Scientist: This site on a bacterial SnoaL-like domain-containing protein mixes hydrophobic side chains, open backbone groups and charges of both signs. A binder must cover the first while finding partners for the rest.

The target sequence is: MSSSEAALALGRTFHQALVSADWSGIRALLHDDATWTLPGDNTISGTADGADAVVERAQRIASYGLDFKLLHLLVSRENLALSLHNTARREDVVLDEHLATVCRLRDGKIASIETYLSDVPGMNAFFV

The starting 64-residue minibinder, our first parent sequence, is: GVDDDNVEEAFLEKVVEGDDVYYLAYLGYKNENGNRKLFIMQIDDLDDVEDFLDLFDDVEITEA

Predicted starting complex, target first:
């Protein structure tokens, strides 16, 4: 299996674990010192430092009732991107965000996650 | 916005929808405030695909 094929398989596994709330499955994909950085000024923004913090952030995001639609998996060198269309509704506030979750891989596990957002104000408005 | 100098991540995907074939370029960049932003652009011309691949080292075409 090529390194690109392995990265794509990891991305599918990550997304399936996210959708099914398989938090131990997410944890298994992370290095112990993995980090996750999200832009914005909201309840899920900033840097989560360490795999346990990364999993806690994923749990927190999911607790808002998001639909995590995977549009595309993309590979560039040792980076994996998940192109996601995340939607949710809370009373009169709608989340409708297209983002890229970019995972830097090391030895077949996620070393860091950096998320690129299309609508930072929308994220701030929803994640209160 | 997006400038070649502020791009941190670049990805390219080939998309086939029925008879239509086009490419989506994903550009992750840092804006003036330091926020990581996503810009997606469609590329229809193969010459522009080649220019994209020349501009960004080690980009692979992922097929949907």
């Amino acid at each position: 299996m090529s390194s690109s094929e392995a990265a794509l398989a990891l991305g599918r596994t990550f997304h399936q674990a996210l959708v099914s709330a398989d938090w131990s499955g997410i944890r298994a994909l992370l290095h112990d010192d993995a980090t996750w950085t999200l832009p914005g000024d909201n309840t899920i923004s900033g840097t989560a430092d360490g795999a346990d913090a990364v999993v806690e952030r994923a749990q927190r995001i999911a607790s808002y009732g998001l639909d995590f639609k995977l549009l595309h998996l993309l590979v560039s060198r040792e980076n994996l991107a998940l192109s996601l269309h995340n939607t949710a509704r809370r009373e009169d506030v709608v989340l409708d965000e297209h983002l890229a979750t970019v995972c830097r891989l090391r030895d077949g596990k996620i070393a860091s996650i950096e998320t690129y957002l299309s609508d930072v104000p929308g994220m701030n408005a929803f994640f209160v | 916005g997006v400038d070649d100098d502020n791009v941190e991540e670049a990805f390219l995907e080939k998309v086939v929808e029925g008879d239509d074939v086009y490419y989506l370029a994903y550009l992750g960049y840092k804006n003036e405030n330091g926020n990581r932003k996503l810009f997606i652009m469609q590329i229809d011309d193969l010459d522009d695909v080649e220019d994209f691949l020349d501009l960004f080292d080690d980009v692979e075409i992922t097929e949907a």

Colleague: All structures and binding effects here are inferred by computation, not observed. Binder F11, in the first strand, lies against target L74, A81 and V102. Binder R36 and L38, in the third strand, pair backbones with target L117, and the binder's closing loop runs past target S76 and R77.

Scientist: What's the binding outcome of F to M at position 11?

Colleague: A large predicted reduction. The phenylalanine spans target L74, V75, S76, N79, A81 and V102, while the methionine candidate cannot be placed reliably. A flexible chain probably fills that surface less well than a broad ring.

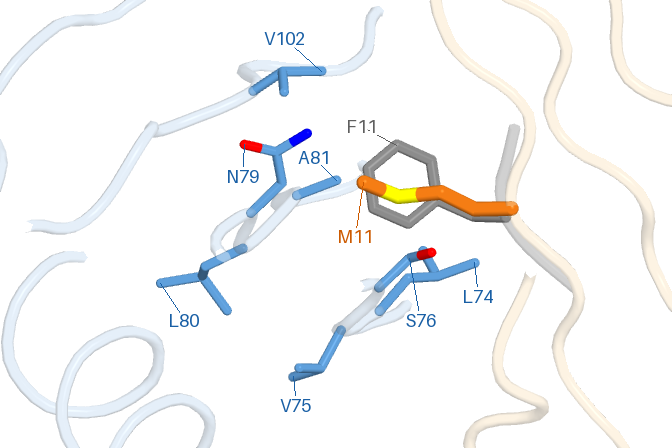
F to M at position 11 near target L74, A81 and V102, with the old side chain gray, the new one orange and target residues blue. Only one of the repeated predictions is pictured each time, with dashes for its possible hydrogen bonds; the text goes by what most predictions agree on, which may be fewer bonds.

Scientist: Take E to D at position 9, G to L at 28, K to E at 37 and L to N at 38. True or false: this candidate binds less tightly than the parent sequence.

Colleague: False; predicted binding is roughly equal, so the parent sequence stays. Binder position 38 trades packing against target L99, A100 and Y116 for hydrogen bonds to the H98 and Y116 backbone. Binder L28 gains contact with target Y116, while positions 9 and 37 lose contacts. These effects may cancel.

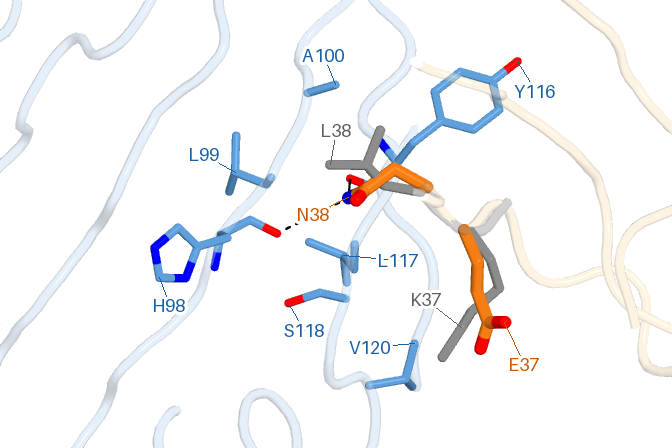
L to N at position 38 and K to E at 37, with target H98, L99, Y116 and S118.

Scientist: With E to F at position 8, K to E at 37, M to I at 41 and T to V at 62, is binding predicted to be stronger?

Colleague: No, it appears far weaker, with no dependable bound arrangement. Binder E8, K37 and T62 normally hydrogen-bond to target Y116, S118 and V75, respectively. Losing those bonds may matter, but no change is isolated.

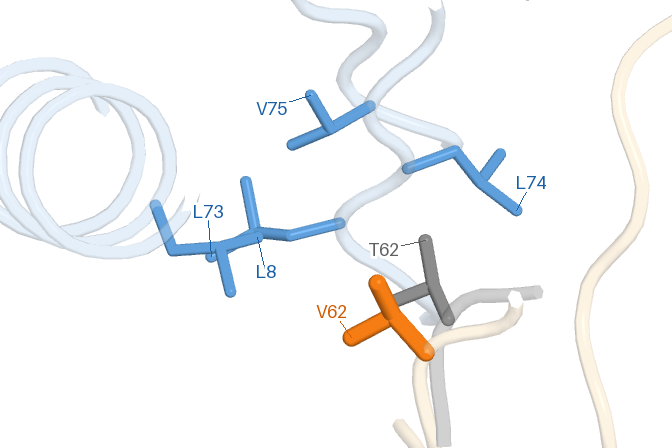
T to V at position 62, overlaid on the parent pose, with target L8, L73, L74 and V75.

Scientist: Does the candidate with V to K at position 59 bind less well than the parent sequence?

Colleague: Yes, less well in the prediction. The valine only grazes target S76, and the candidate's placement is uncertain, so contacts don't explain the loss.

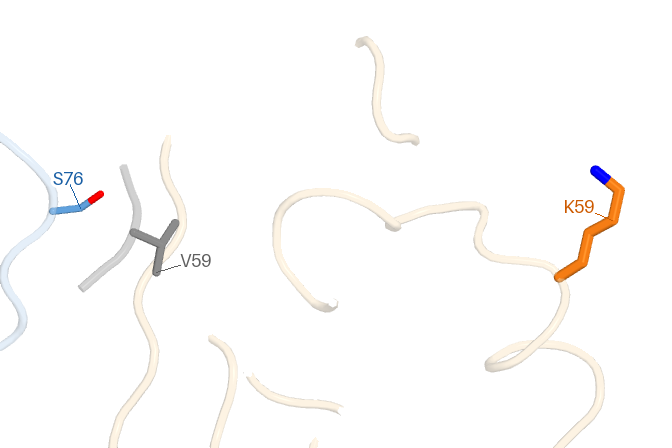
V to K at position 59, overlaid on the parent pose, with target S76.

Scientist: How would you characterise the impact of K to M at position 37 on the bound state?

Colleague: The modelled bound state is stabilised, and this becomes the parent sequence. Lysine's hydrogen bond to the target S118 backbone gives way to methionine resting against S118 and V120. A nonpolar chain plausibly suits that valine better.

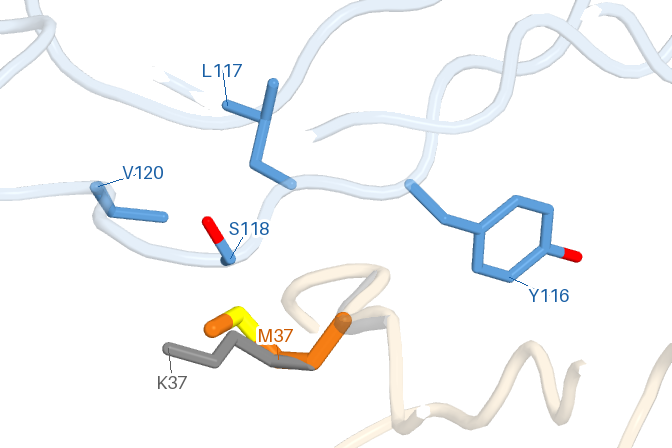
K to M at position 37, with target S118 and V120.

Scientist: What's the binding outcome of A to K at position 10, D to E at 58, V to R at 59 and A to L at 64?

Colleague: A large computed reduction. Binder L64 reaches target H72, but position 58 lets go of target S76 and R77, and binder D57 loses its backbone bond to that arginine. The loosened loop may be responsible.

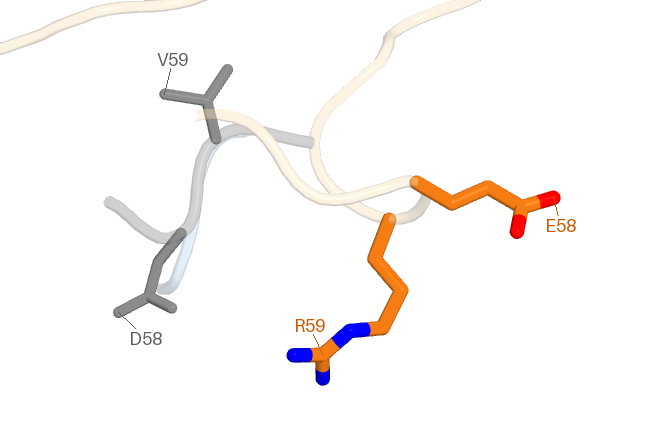
D to E at position 58 and V to R at 59, with the parent overlaid on the new pose and no target residue close enough to draw.

Scientist: True or false: V to D at position 59 makes the parent sequence bind less tightly.

Colleague: True, it is predicted to bind less tightly. Valine's light touch on target S76 disappears, and aspartate finds no lasting partner. Binder Y26 also loses its hydrogen bond to target S83, which may contribute.

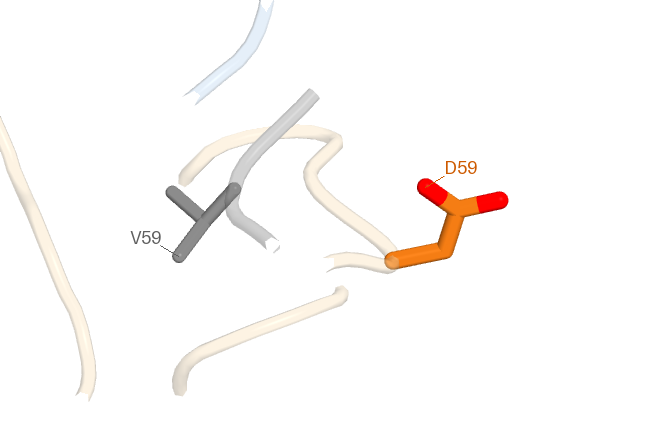
V to D at position 59, with the parent overlaid on the new pose and no target residue within drawing range.

Scientist: Is the candidate with E to K at position 9 predicted to bind more strongly?

Colleague: Yes, it appears to bind far more strongly, and becomes the parent sequence. The glutamate sits near target E114, negative beside negative. Lysine forms a salt bridge there while still lying against target V102 and Y116. Turning repulsion into attraction probably outweighs the lost hydrogen bond to target N79.

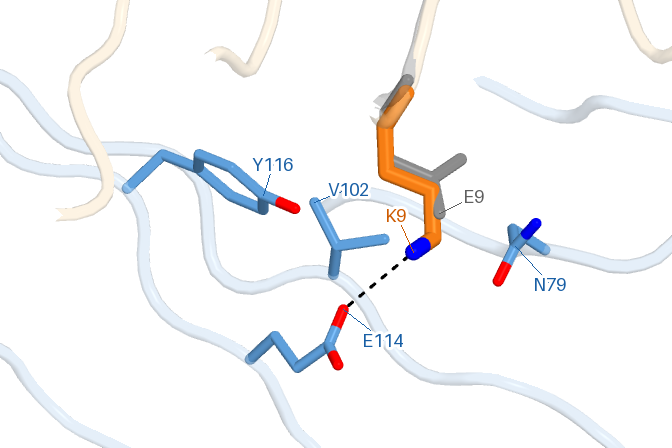
E to K at position 9, with target N79, V102, E114 and Y116.

Scientist: On this parent sequence, does V to D at position 59 give a candidate that binds less well?

Colleague: Yes, much less well, as modelled. Aspartate again finds no partner in place of target S76. Binder D57 gains a salt bridge with target R77, but binder D58 loses its bonds to that residue's backbone, suggesting an unfavorable loop shift.

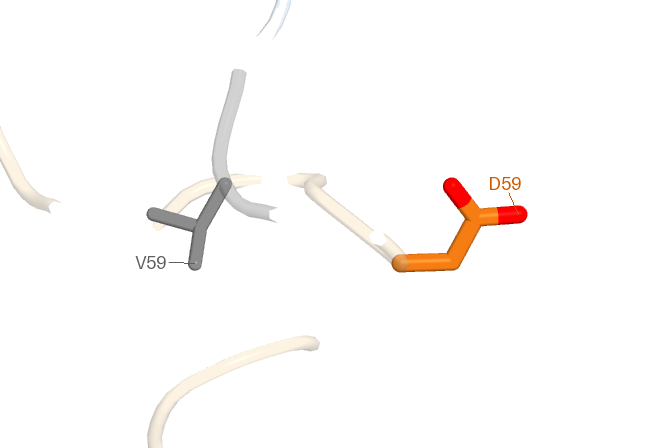
V to D at position 59, with the parent superimposed on the new pose and no target residue near enough to show.

Scientist: How does D to N at position 57 affect the bound state?

Colleague: The predicted bound state is greatly destabilised. Binder D57 makes a backbone hydrogen bond to target R77, and the candidate has no trustworthy placement. Removing negative charge near that arginine may be costly in this version of the loop.

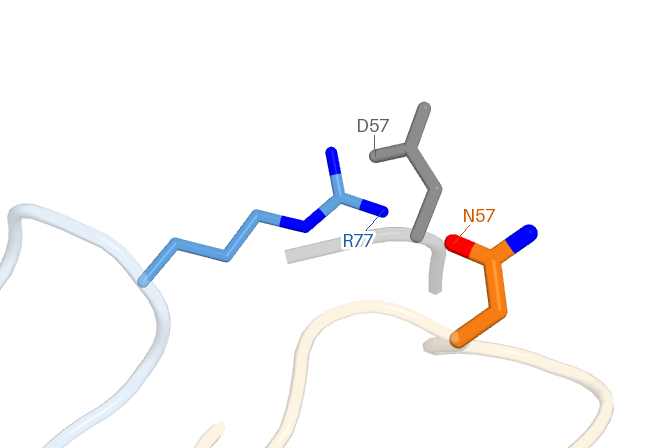
D to N at position 57, with target R77.

Scientist: What's the binding outcome of E to Q at position 8, K to A at 9, L to M at 53 and D to N at 57?

Colleague: A large predicted reduction, leaving the geometry unresolved. Alanine cannot make binder K9's salt bridge to target E114, but the position 57 change is already harmful alone, so the blame can't be apportioned.

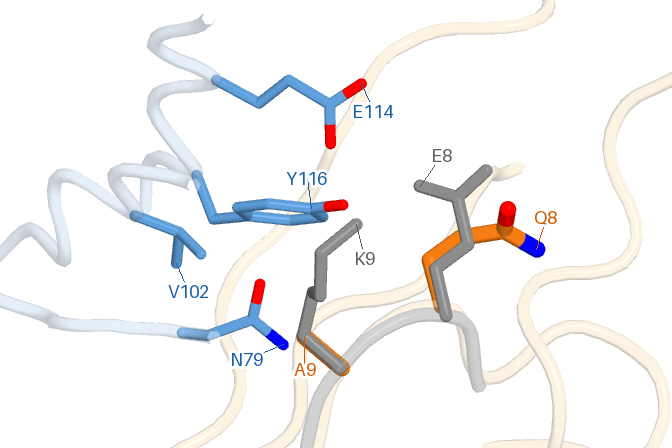
K to A at position 9 and E to Q at 8, with target N79, V102, E114 and Y116.

Scientist: True or false: the candidate with E to R at position 60 binds less tightly than the parent sequence.

Colleague: True, far less tightly by computation. Glutamate lies against target S76 and R77. Arginine makes a backbone bond to target S76 but brings positive charge beside R77, a likely repulsion.

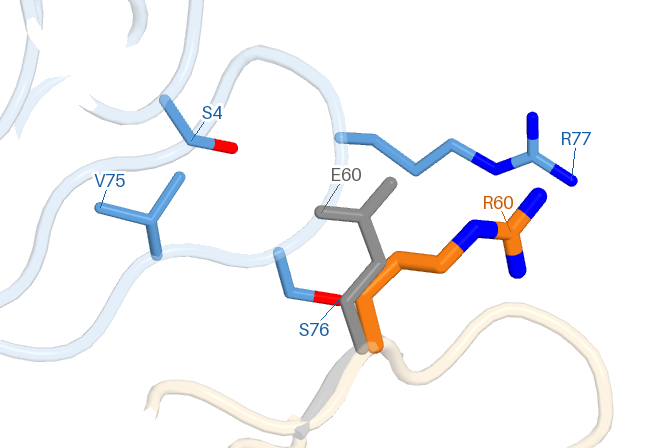
E to R at position 60, with target S76 and R77.

Scientist: With F to H at position 11, Y to I at 26, R to L at 36 and L to M at 38, is stronger binding predicted?

Colleague: No, it appears much weaker, and no convincing complex emerges. Leucine cannot keep binder R36's salt bridge to target E114, and histidine puts a polar ring where phenylalanine covers a largely hydrophobic patch. Either could contribute.

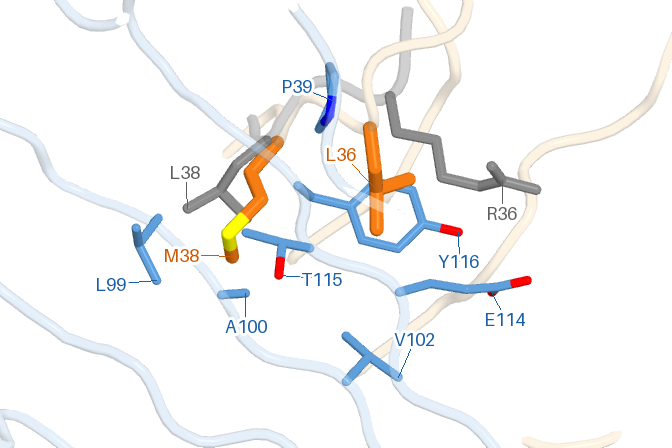
L to M at position 38 and R to L at 36, overlaid on the parent pose, with target L99, A100, E114 and Y116.

Scientist: Does the candidate with F to L at position 11, E to G at 13, Y to H at 26 and L to V at 38 bind less well?

Colleague: Yes, it is expected to bind far less well. Binder H26 and V38 keep their predecessors' contacts. However, position 11 now reaches only target L74 and A81, and glycine gives up target H72. Thinner packing along the first strand is the likelier cause.

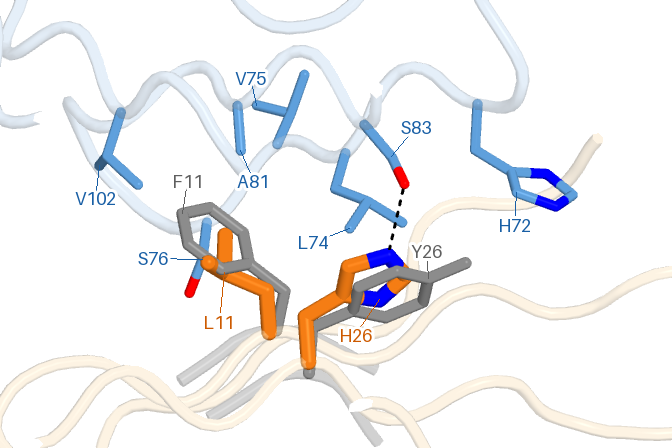
F to L at position 11 and Y to H at 26, with target L74, A81, S83 and V102.

Scientist: How would you characterise the impact of D to V at position 58?

Colleague: The computed bound state is destabilised. The aspartate hydrogen-bonds to target S76, N79 and the backbone of R77 and E78, whereas valine merely brushes S76. New contacts from its neighbours to target R77 apparently don't compensate.

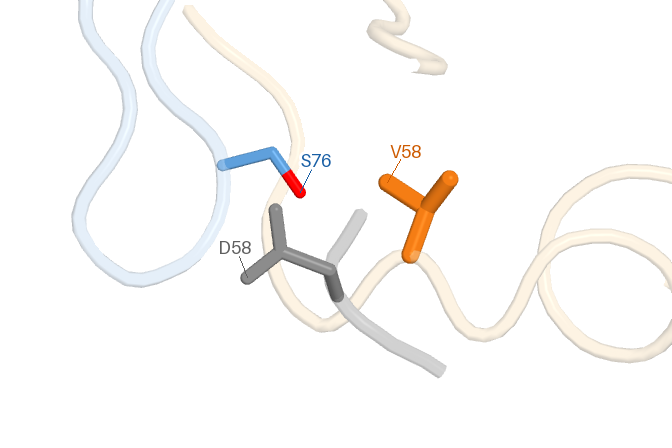
D to V at position 58, with the parent overlaid on the new pose beside target S76.

Scientist: What's the binding outcome of E to G at position 8?

Colleague: A large predicted reduction, with no reliable placement. Despite sitting near negative target E114, the glutamate hydrogen-bonds to target Y116. Glycine removes that side chain and may also loosen the strand.

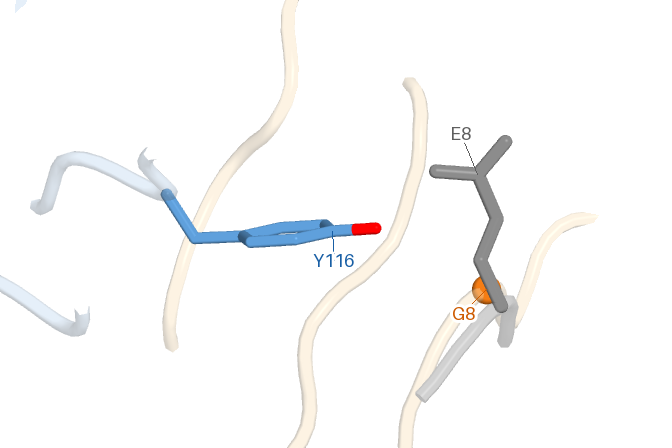
E to G at position 8, with target Y116.

Scientist: Take E to L at position 13, D to N at 57, D to V at 58 and V to D at 59. True or false: this candidate binds less tightly than the parent sequence.

Colleague: False; it is predicted to bind more tightly, and becomes the parent sequence. Binder L13 loses a hydrogen bond to target H72 but stays against H72 and L74. Binder V58 surrenders the aspartate's bonds, yet D59 now forms a salt bridge with target R77 and bonds to its backbone, while binder N57 adds a hydrogen bond to that arginine.

Each loop change is unfavorable alone, so together they may let position 59 take over as the acidic anchor. The leucine could also be responsible, since it is never isolated.

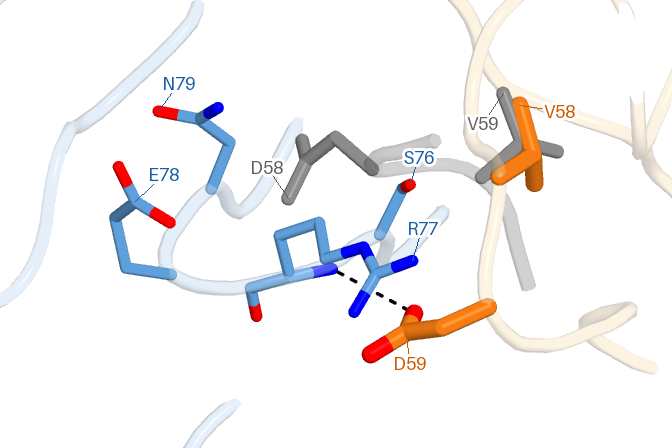
D to V at position 58 and V to D at 59, with target S76, R77, E78 and N79.

Scientist: Which design is best overall?

Colleague: That last candidate, predicted to bind far better than the start. It carries K9, L13, M37, N57, V58 and D59.

Its sequence is: GVDDDNVEKAFLLKVVEGDDVYYLAYLGYKNENGNRMLFIMQIDDLDDVEDFLDLFNVDEITEA

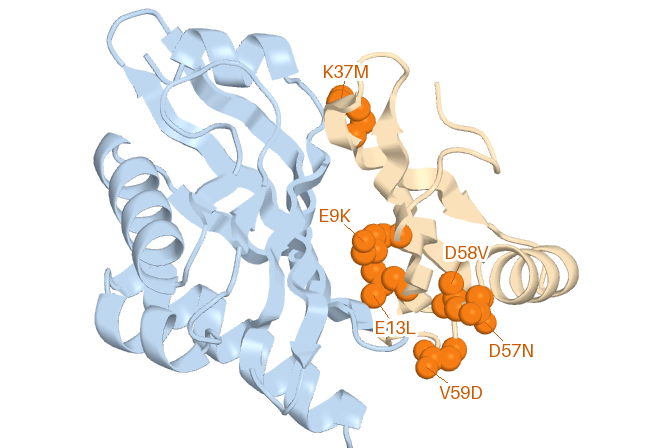
The final complex, with the target pale blue, the binder pale orange and side chains that differ from the start as orange spheres.

Scientist: What does this target want from a binder?

Colleague: The predictions favor a hydrophobic centre, with binder F11 spread over target L74, A81 and V102, flanked by binder L13 and Y26. They favor positive side chains at binder positions 9 and 36 beside target E114, backbone pairing from positions 36 and 38 to target L117, and methionine at 37 against target V120. Binder E8 keeps its bond to target Y116, and the loop needs an acid placed to engage target R77, at position 58 or, with its neighbours changed, 59.

They disfavor smaller side chains at binder position 11, glycine at 8, positive charge at 59 or 60, and changing positions 57 to 59 singly, because that loop appears to work as a unit.